# Side-chain edits to a minibinder against antitoxin HicB

The starting design was a 64-residue minibinder made of two helices joined by a loop, and it had no reliably predicted way of sitting on its target. That target was the antitoxin HicB from Knoellia, of which the sequence here may be a single domain.

Target sequence: MSRPTYRVDALKREGWWLLTSPDAPGAVSQVRTLGQADEHAREAIAFVLGLAEDSFDLTVVPELPKALQAKVSKAKQGIRDLEALQREAGAMSREAVQELAAAGFKGREIAVVLGVSPQRVSQLAKSSGGPQQRVTARATPRSRAASMPAATKNGAARRK

Starting binder sequence: SELRKEYERLARELIKANQEILEFAKEVEGREITEEEKEKWEELLETKMETFEELREVKKRMAQ

Modelled complex:
């Protein structure tokens, strides 16, 4: 089920960040640091709209000097572009794992071809979650390696 | 009932408190404030926080 995302404007005033929302008029809260904004704005918005606090997401938008708005916008776009490329690479990697497995390659051979760890191959094989993902069920027998740090080395989810 | 009337009263007080905070914030934008204005600011925030806490408690009792 899709969750709504509400905007929270944060205005710096006299040592406080005032939090308001155009999506929830009357929801006002205040915090000392922006790291506290989600919790406090969430409580106020949930109250004003009559919602459960866990039924929506927030996007906090801090007030910026005009001279910095373009720089921050460019930086944010770069971050979004990176995230999109990571999702795309993950999707392409998952597809490649599926095709190589269908062609008869074993997990460790797929790892060599793609330049990733065997653990990462196993994760990619599992990440589709759909009923049609039976091809790689046999690919993960011995992934408990004694040096467990390697198991978390594969950082990014490669879906999409 | 009595809880709903109390809820409505507190909700109106909260709206008023929030409006006063926003008006103060707009008035002092871009300037230094006096010591008296700092005290007023802290009082506005305290009043709003107290009102919200009372409203939260009334809402809990209404949901029992």
């Amino acid at each position: 089920m899709s969750r709504p995302t509400y905007r929270v404007d944060a205005l710096k005033r006299e040592g406080w960040w005032l939090l308001t929302s155009p999506d929830a008029p009357g929801a006002v809260s205040q915090v000392r640091t922006l790291g506290q904004a989600d919790e406090h704005a969430r409580e106020a918005i949930a109250f004003v709209l009559g919602l459960a606090e866990d039924s929506f997401d927030l996007t906090v938008v801090p007030e910026l000097p005009k001279a910095l708005q373009a720089k921050v916008s460019k930086a944010k776009q770069g971050i979004r572009d990176l995230e999109a490329l990571q999702r795309e690479a993950g999707a392409m990697s998952r597809e490649a794992v599926q095709e190589l497995a269908a062609a008869g390659f074993k997990g460790r051979e797929i790892a060599v071809v793609l330049g990733v760890s065997p653990q990462r191959v196993s994760q990619l094989a599992k990440s589709s979650g759909g009923p049609q993902q039976r091809v790689t069920a046999r690919a993960t027998p011995r992934s408990r390696a004694a040096s467990m740090p390697a198991a978390t080395k594969n950082g990014a989810a490669r879906r999409k | 009932s009595e809880l709903r009337k109390e809820y409505e009263r507190l909700a109106r007080e909260l709206i008023k408190a929030n409006q006063e905070i926003l008006e103060f914030a707009k008035e002092v934008e871009g300037r230094e404030i006096t010591e008296e204005e700092k005290e007023k600011w802290e009082e506005l925030l305290e009043t709003k926080m107290e009102t919200f806490e009372e409203l939260r408690e009334v809402k809990k009792r209404m949901a029992q």

All structures and binding changes described here were computed from predicted interfaces, not measured. Each candidate made one edit to the parent sequence, meaning the best design up to that point, and was compared with it.

Candidate 1. The edit Ala25→Tyr put a large aromatic ring in the binder's first helix. With the starting design unplaced, the alanine had no identifiable target partner. Carrying Ala25→Tyr, the design was predicted to bind about as well as the parent sequence, and the edit was set aside. The binder still lacked a dependable position, so no contacts could explain the result.

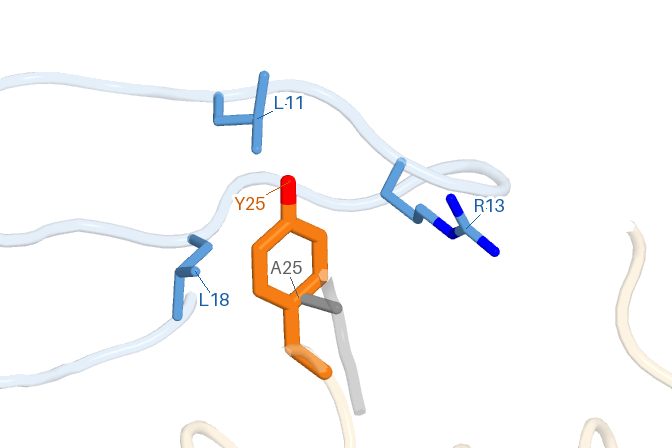
Ala25→Tyr with target Leu11, Arg13 and Leu18, showing the old side chain in gray, the new one in orange and the target residues in blue. Only one of the repeated predictions is pictured each time, with dashes for its possible hydrogen bonds; only those that persist from model to model count as bonds in the text.

Candidate 2. Lys48→Arg exchanged one positive side chain for another in the second helix, where the lysine likewise had no assignable contacts. Here the edit raised predicted binding greatly, and this candidate became the parent sequence. The binder now took up a defined position. Arg48 lay against target Val28 and Ser29 and hydrogen-bonded to the Val28 backbone and to target Gln30. Since the charge was unchanged, the gain probably came from arginine's flat guanidinium group, which can donate hydrogen bonds in several directions while resting against a strand.

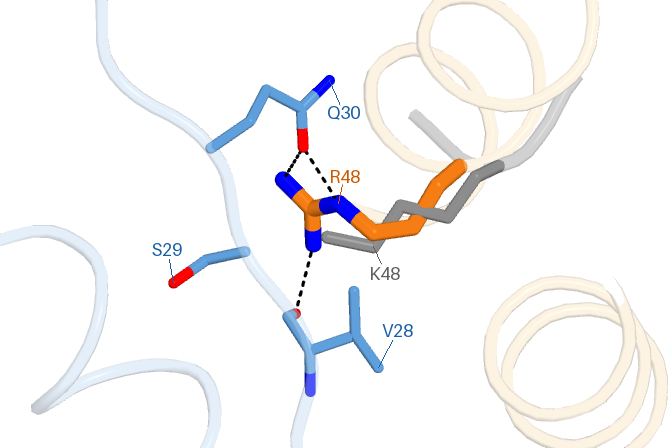
Lys48→Arg with target Val28, Ser29 and Gln30.

Candidate 3. Arg48→Tyr replaced that arginine, the partner of target Val28, Ser29 and Gln30, with a neutral aromatic residue. This edit in the binder was expected to lower affinity for the target sharply, so Arg48 stayed. The tyrosine touched target Ser29, Gln30 and His40 and hydrogen-bonded to the histidine, but reproduced none of the arginine's hydrogen bonds. The binder shifted: its Tyr7 reached target Glu43 and Phe47, its Asn18 switched from the backbone of target Gly26 to that of Val28, and its Leu14 and Leu22 left Phe47 and Gly26, respectively. Arginine's bonding pattern seemed to hold the helices in a more favorable register.

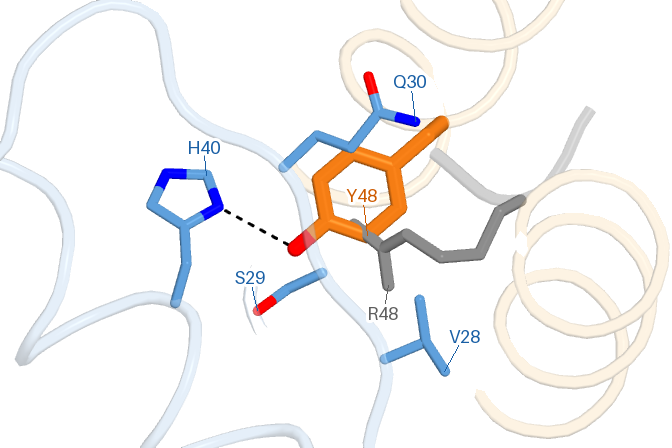
Arg48→Tyr with target Val28, Ser29, Gln30 and His40.

Candidate 4. Leu55→Ile altered the branching of a second-helix residue that rested on target Phe47. Computed against the parent sequence, the outcome was negative for binding, and the leucine was retained. Isoleucine still met Phe47, but binder Ile15 no longer did. Moving the branch closer to the backbone may have disturbed how neighboring side chains fitted around the ring, even though size and hydrophobicity were conserved.

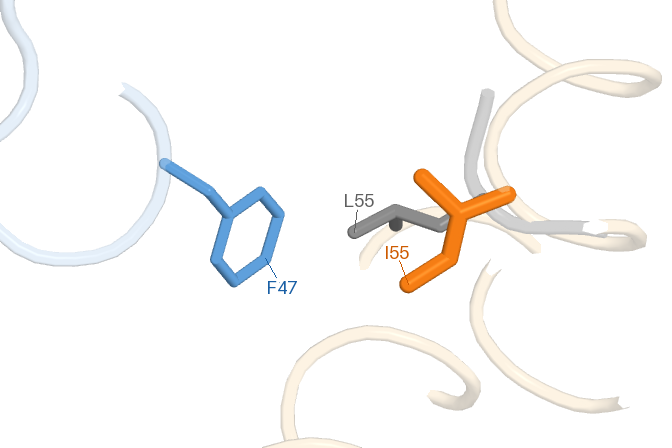
Leu55→Ile beside target Phe47.

Candidate 5. Leu22→Phe enlarged a first-helix residue that lay against target Gly26 and Val28. Applied to the parent sequence, the edit strongly disfavored binding in the model and was dropped. The binder could no longer be placed with any certainty. A plausible reading is that the space beside this target loop accepted leucine but could not accommodate a longer, rigid side chain.

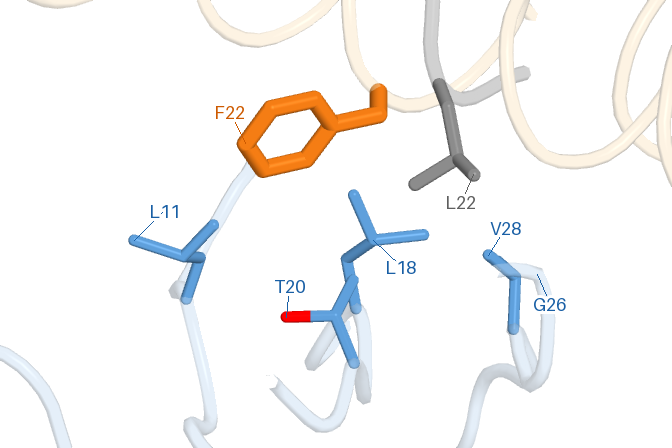
Leu22→Phe with target Leu11, Leu18, Thr20, Gly26 and Val28.

Candidate 6. Leu45→Phe made the same exchange in the second helix, where the leucine touched target Trp16 and Gln30 and hydrogen-bonded to Gln30 through its own backbone. Carrying Leu45→Phe, the design was predicted to be a much weaker binder than the parent sequence, which stayed in place. No trustworthy binding arrangement emerged. An aromatic ring might look like a natural neighbor for tryptophan, but this site apparently depended on leucine's smaller, aliphatic shape.

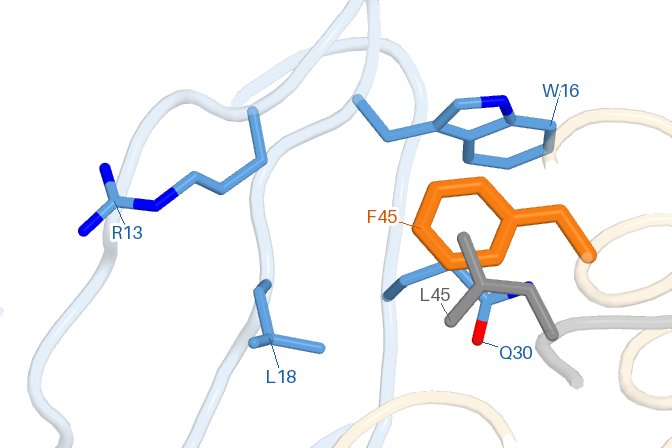
Leu45→Phe with target Arg13, Trp16, Leu18 and Gln30.

Candidate 7. Ile15→Ala trimmed a first-helix side chain that leaned on target Phe47 down to a methyl group. Here the edit lowered predicted binding by a wide margin and was not kept. Alanine made no lasting contact with the target, while binder Ala11 lost Phe47 and binder Leu22 lost target Gly26. The isoleucine's bulk probably both covered the aromatic ring and helped seat the rest of the helix.

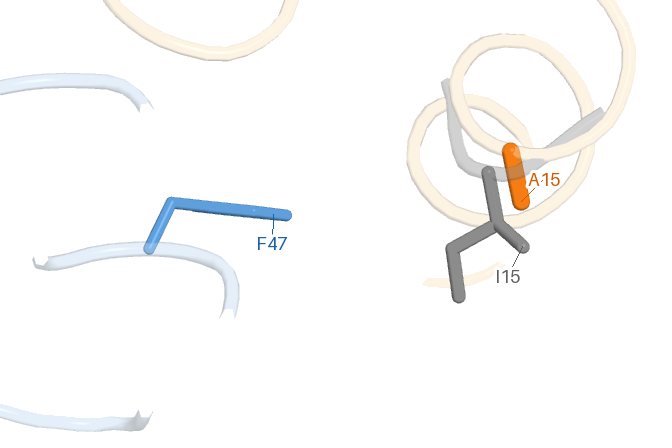
Ile15→Ala beside target Phe47.

Candidate 8. Asn18→Val put a nonpolar residue where the first helix hydrogen-bonded to the backbone of target Gly26 and touched target Val28. The edit was expected to reduce affinity for the target substantially, and Asn18 remained. Valine kept the Val28 contact, but its side chain could not form the hydrogen bond. Binder Ala11 and Ile15 came off target Phe47 as binder Tyr7 moved onto it, and binder Ile21 left Val28. The asparagine's amide likely pinned the helix to the target loop with a directionality that nonpolar contact could not supply.

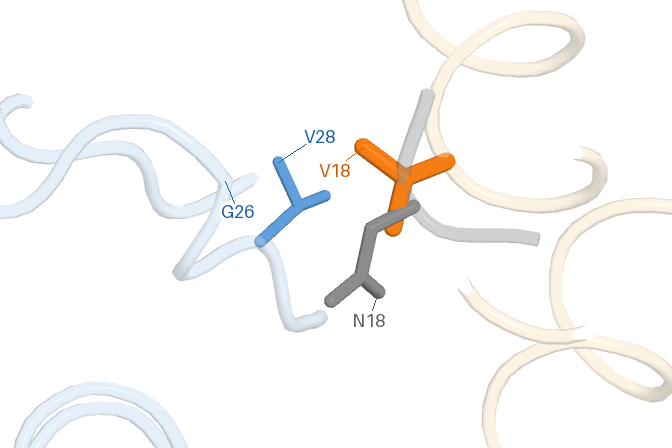
Asn18→Val with target Gly26 and Val28.

Candidate 9. Leu45→Lys introduced a flexible, charged side chain in place of the leucine next to target Trp16 and Gln30. The computed outcome relative to the parent sequence was strongly negative for binding, and the edit was discarded. As with phenylalanine, the binder's position became uncertain. Burying a charge is costly without an opposite charge close by, which may have compounded the loss of leucine's shape.

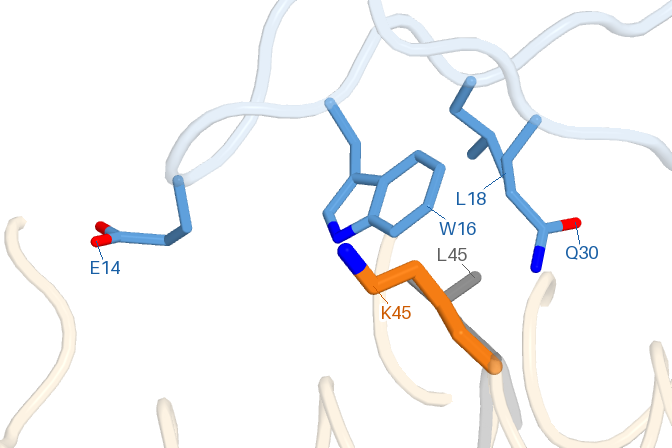
Leu45→Lys, overlaid on the parent sequence's binding position, with target Glu14, Trp16, Leu18 and Gln30.

Candidate 10. Leu22→Met offered an unbranched hydrophobic residue at the site facing target Gly26 and Val28. Applied to the parent sequence, it heavily disfavored predicted binding, so Leu22 stayed. Methionine kept Val28 and reached target Thr20, but gave up Gly26. Farther away, binder Ile15 lost target Phe47 and binder Phe52 lost target Ala44. Together with the phenylalanine result, this suggested that position 22 needed leucine's compact fit, and that hydrophobicity alone was insufficient.

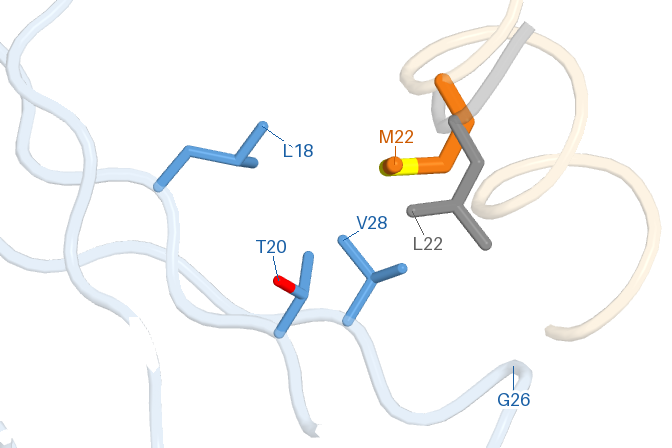
Leu22→Met with target Leu18, Thr20, Gly26 and Val28.

Candidate 11. Val28→Thr changed the binder's own Val28, a residue late in the first helix with no persistent target contact. Carrying this edit, the design was predicted to be a stronger binder than the parent sequence, and it took over that role. Thr28 hydrogen-bonded to target Arg13 through both its side chain and its backbone. Elsewhere, binder Met49 gained target Gln30 and binder Phe52 slipped off target Phe47. Threonine is close to valine in shape, so its hydroxyl probably gave the arginine a polar partner without demanding extra room.

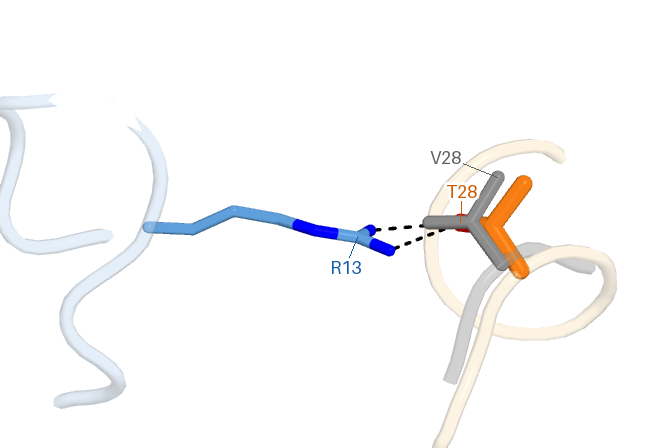
Binder Val28→Thr beside target Arg13.

Candidate 12. Ala25→Tyr was tried again, now in a binder containing Arg48 and Thr28, where the alanine only grazed target Arg13 and Leu18. Here the edit raised modelled binding and was carried into the parent sequence. The tyrosine lay across target Leu11, Arg13 and Leu18. Binder Ile33, in the loop, also met Arg13, while binder Met49 lost target Trp16 and Gln30. The ring likely filled a gap over the target's strands. Its lack of effect in the first candidate suggested that it could help only once the binder was suitably seated.

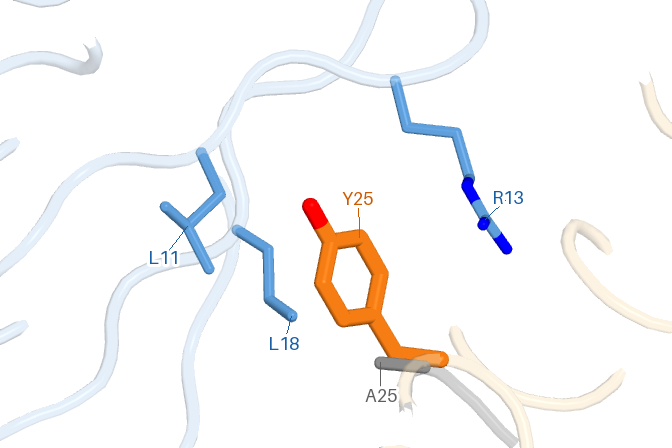
Ala25→Tyr with target Leu11, Arg13 and Leu18.

Candidate 13. Phe52→Leu shrank a second-helix residue that, in the current parent sequence, touched target Glu43 and Phe47. This edit was expected to leave affinity for the target roughly intact, and it was not adopted. Leucine kept Glu43 but not Phe47, and binder Ile33 lost target Glu14. The ring at position 52 seemed dispensable, perhaps because other binder residues already covered Phe47.

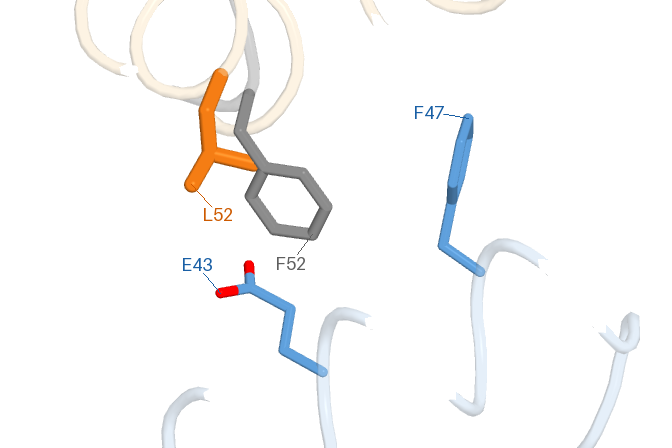
Phe52→Leu with target Glu43 and Phe47.

Candidate 14. Leu45→Asn swapped the leucine against target Trp16 and Gln30 for a polar residue of similar size. Computed against the parent sequence, the result was markedly negative for binding, and leucine was kept. Asparagine preserved the same partners and the backbone hydrogen bond, so its own contacts did not explain the drop. Binder Glu42 and Met49 even gained Trp16, and Glu42 formed a salt bridge with target Arg32, although binder Ile15 and Ile21 lost target Phe47 and Val28, respectively. Taken with phenylalanine and lysine, the result pointed to a site needing both moderate size and a nonpolar surface.

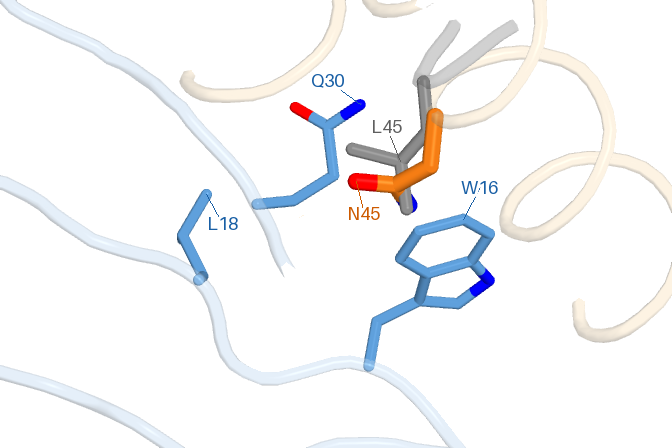
Leu45→Asn with target Trp16, Leu18 and Gln30.

Candidate 15. Tyr25→Trp enlarged the ring lying over target Leu11, Arg13 and Leu18. Applied to the parent sequence, the edit was about neutral for predicted binding, and Tyr25 remained. Tryptophan covered the same residues, while target Glu14 gained a salt bridge with binder Lys38 and lost contact with binder Ile33. The patch appeared to accept either broad aromatic face, with no clear reward for the extra size.

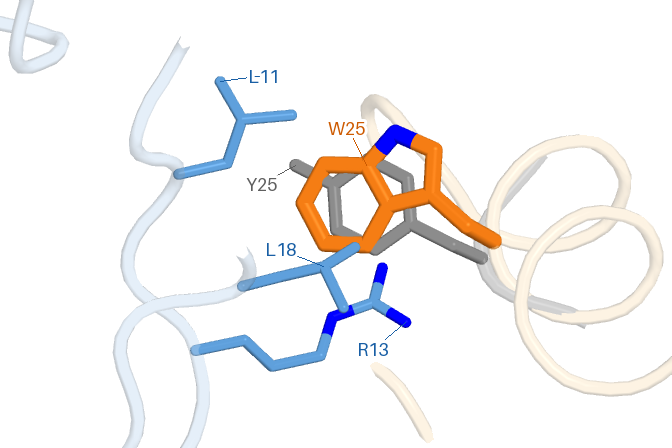
Tyr25→Trp with target Leu11, Arg13 and Leu18.

Candidate 16. Arg56→Glu reversed the charge of a second-helix residue that formed a salt bridge with target Glu43. Carrying Arg56→Glu, the design was predicted to bind much like the parent sequence, which was left unchanged. The glutamate found no stable partner on the target. The salt bridge probably contributed little, as is common for ion pairs that remain exposed to water.

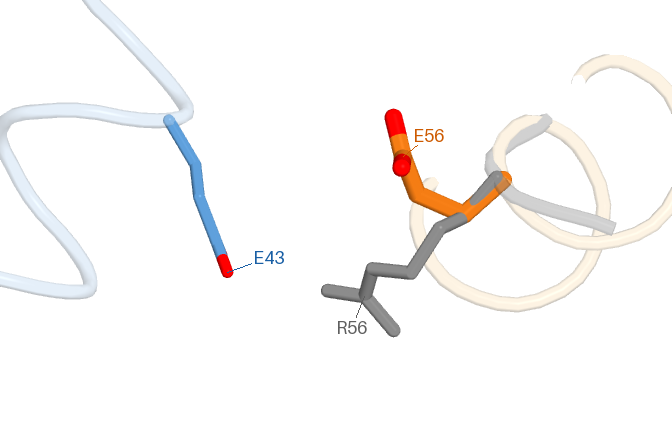
Arg56→Glu beside target Glu43.

The best design overall was candidate 12, which combined Ala25→Tyr + Val28→Thr + Lys48→Arg. It was predicted to bind far better than the starting design, and its interface was modelled with confidence.

Final binder sequence: SELRKEYERLARELIKANQEILEFYKETEGREITEEEKEKWEELLETRMETFEELREVKKRMAQ

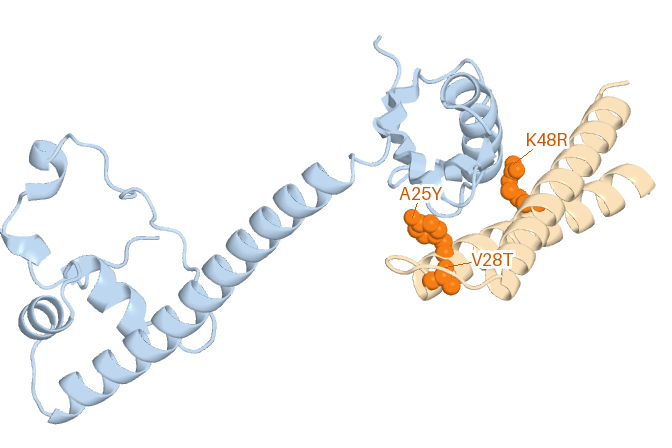
The whole final complex, with the target in pale blue, the binder in pale orange and the side chains that differ from the start as orange spheres.

Against this target, the predictions favored a binder anchored by hydrogen bonds to the backbone of the loop containing Gly26 and Val28. Binder Asn18 and Arg48 supplied these, with the arginine also engaging target Gln30. Nearby, they favored leucine at binder position 22 against target Val28, and at position 45 against target Trp16 and Gln30.

On one side of that anchor, target Phe47 was best served by a nonpolar cluster of binder Ala11, Leu14, Ile15 and Leu55. On the other, the predictions favored tyrosine or tryptophan at position 25 over target Leu11, Arg13 and Leu18, and a small hydrogen-bonding residue, threonine, at position 28 for Arg13. Binder Ile21, Ile33, Lys38 and Trp41 also lined that side but were never edited, while positions 52 and 56 tolerated the edits tried. The changes to avoid, by these predictions, were removing the anchoring hydrogen bonds, shrinking Ile15, reshaping the leucines at 22, 45 or 55, and placing a polar or charged side chain at 45.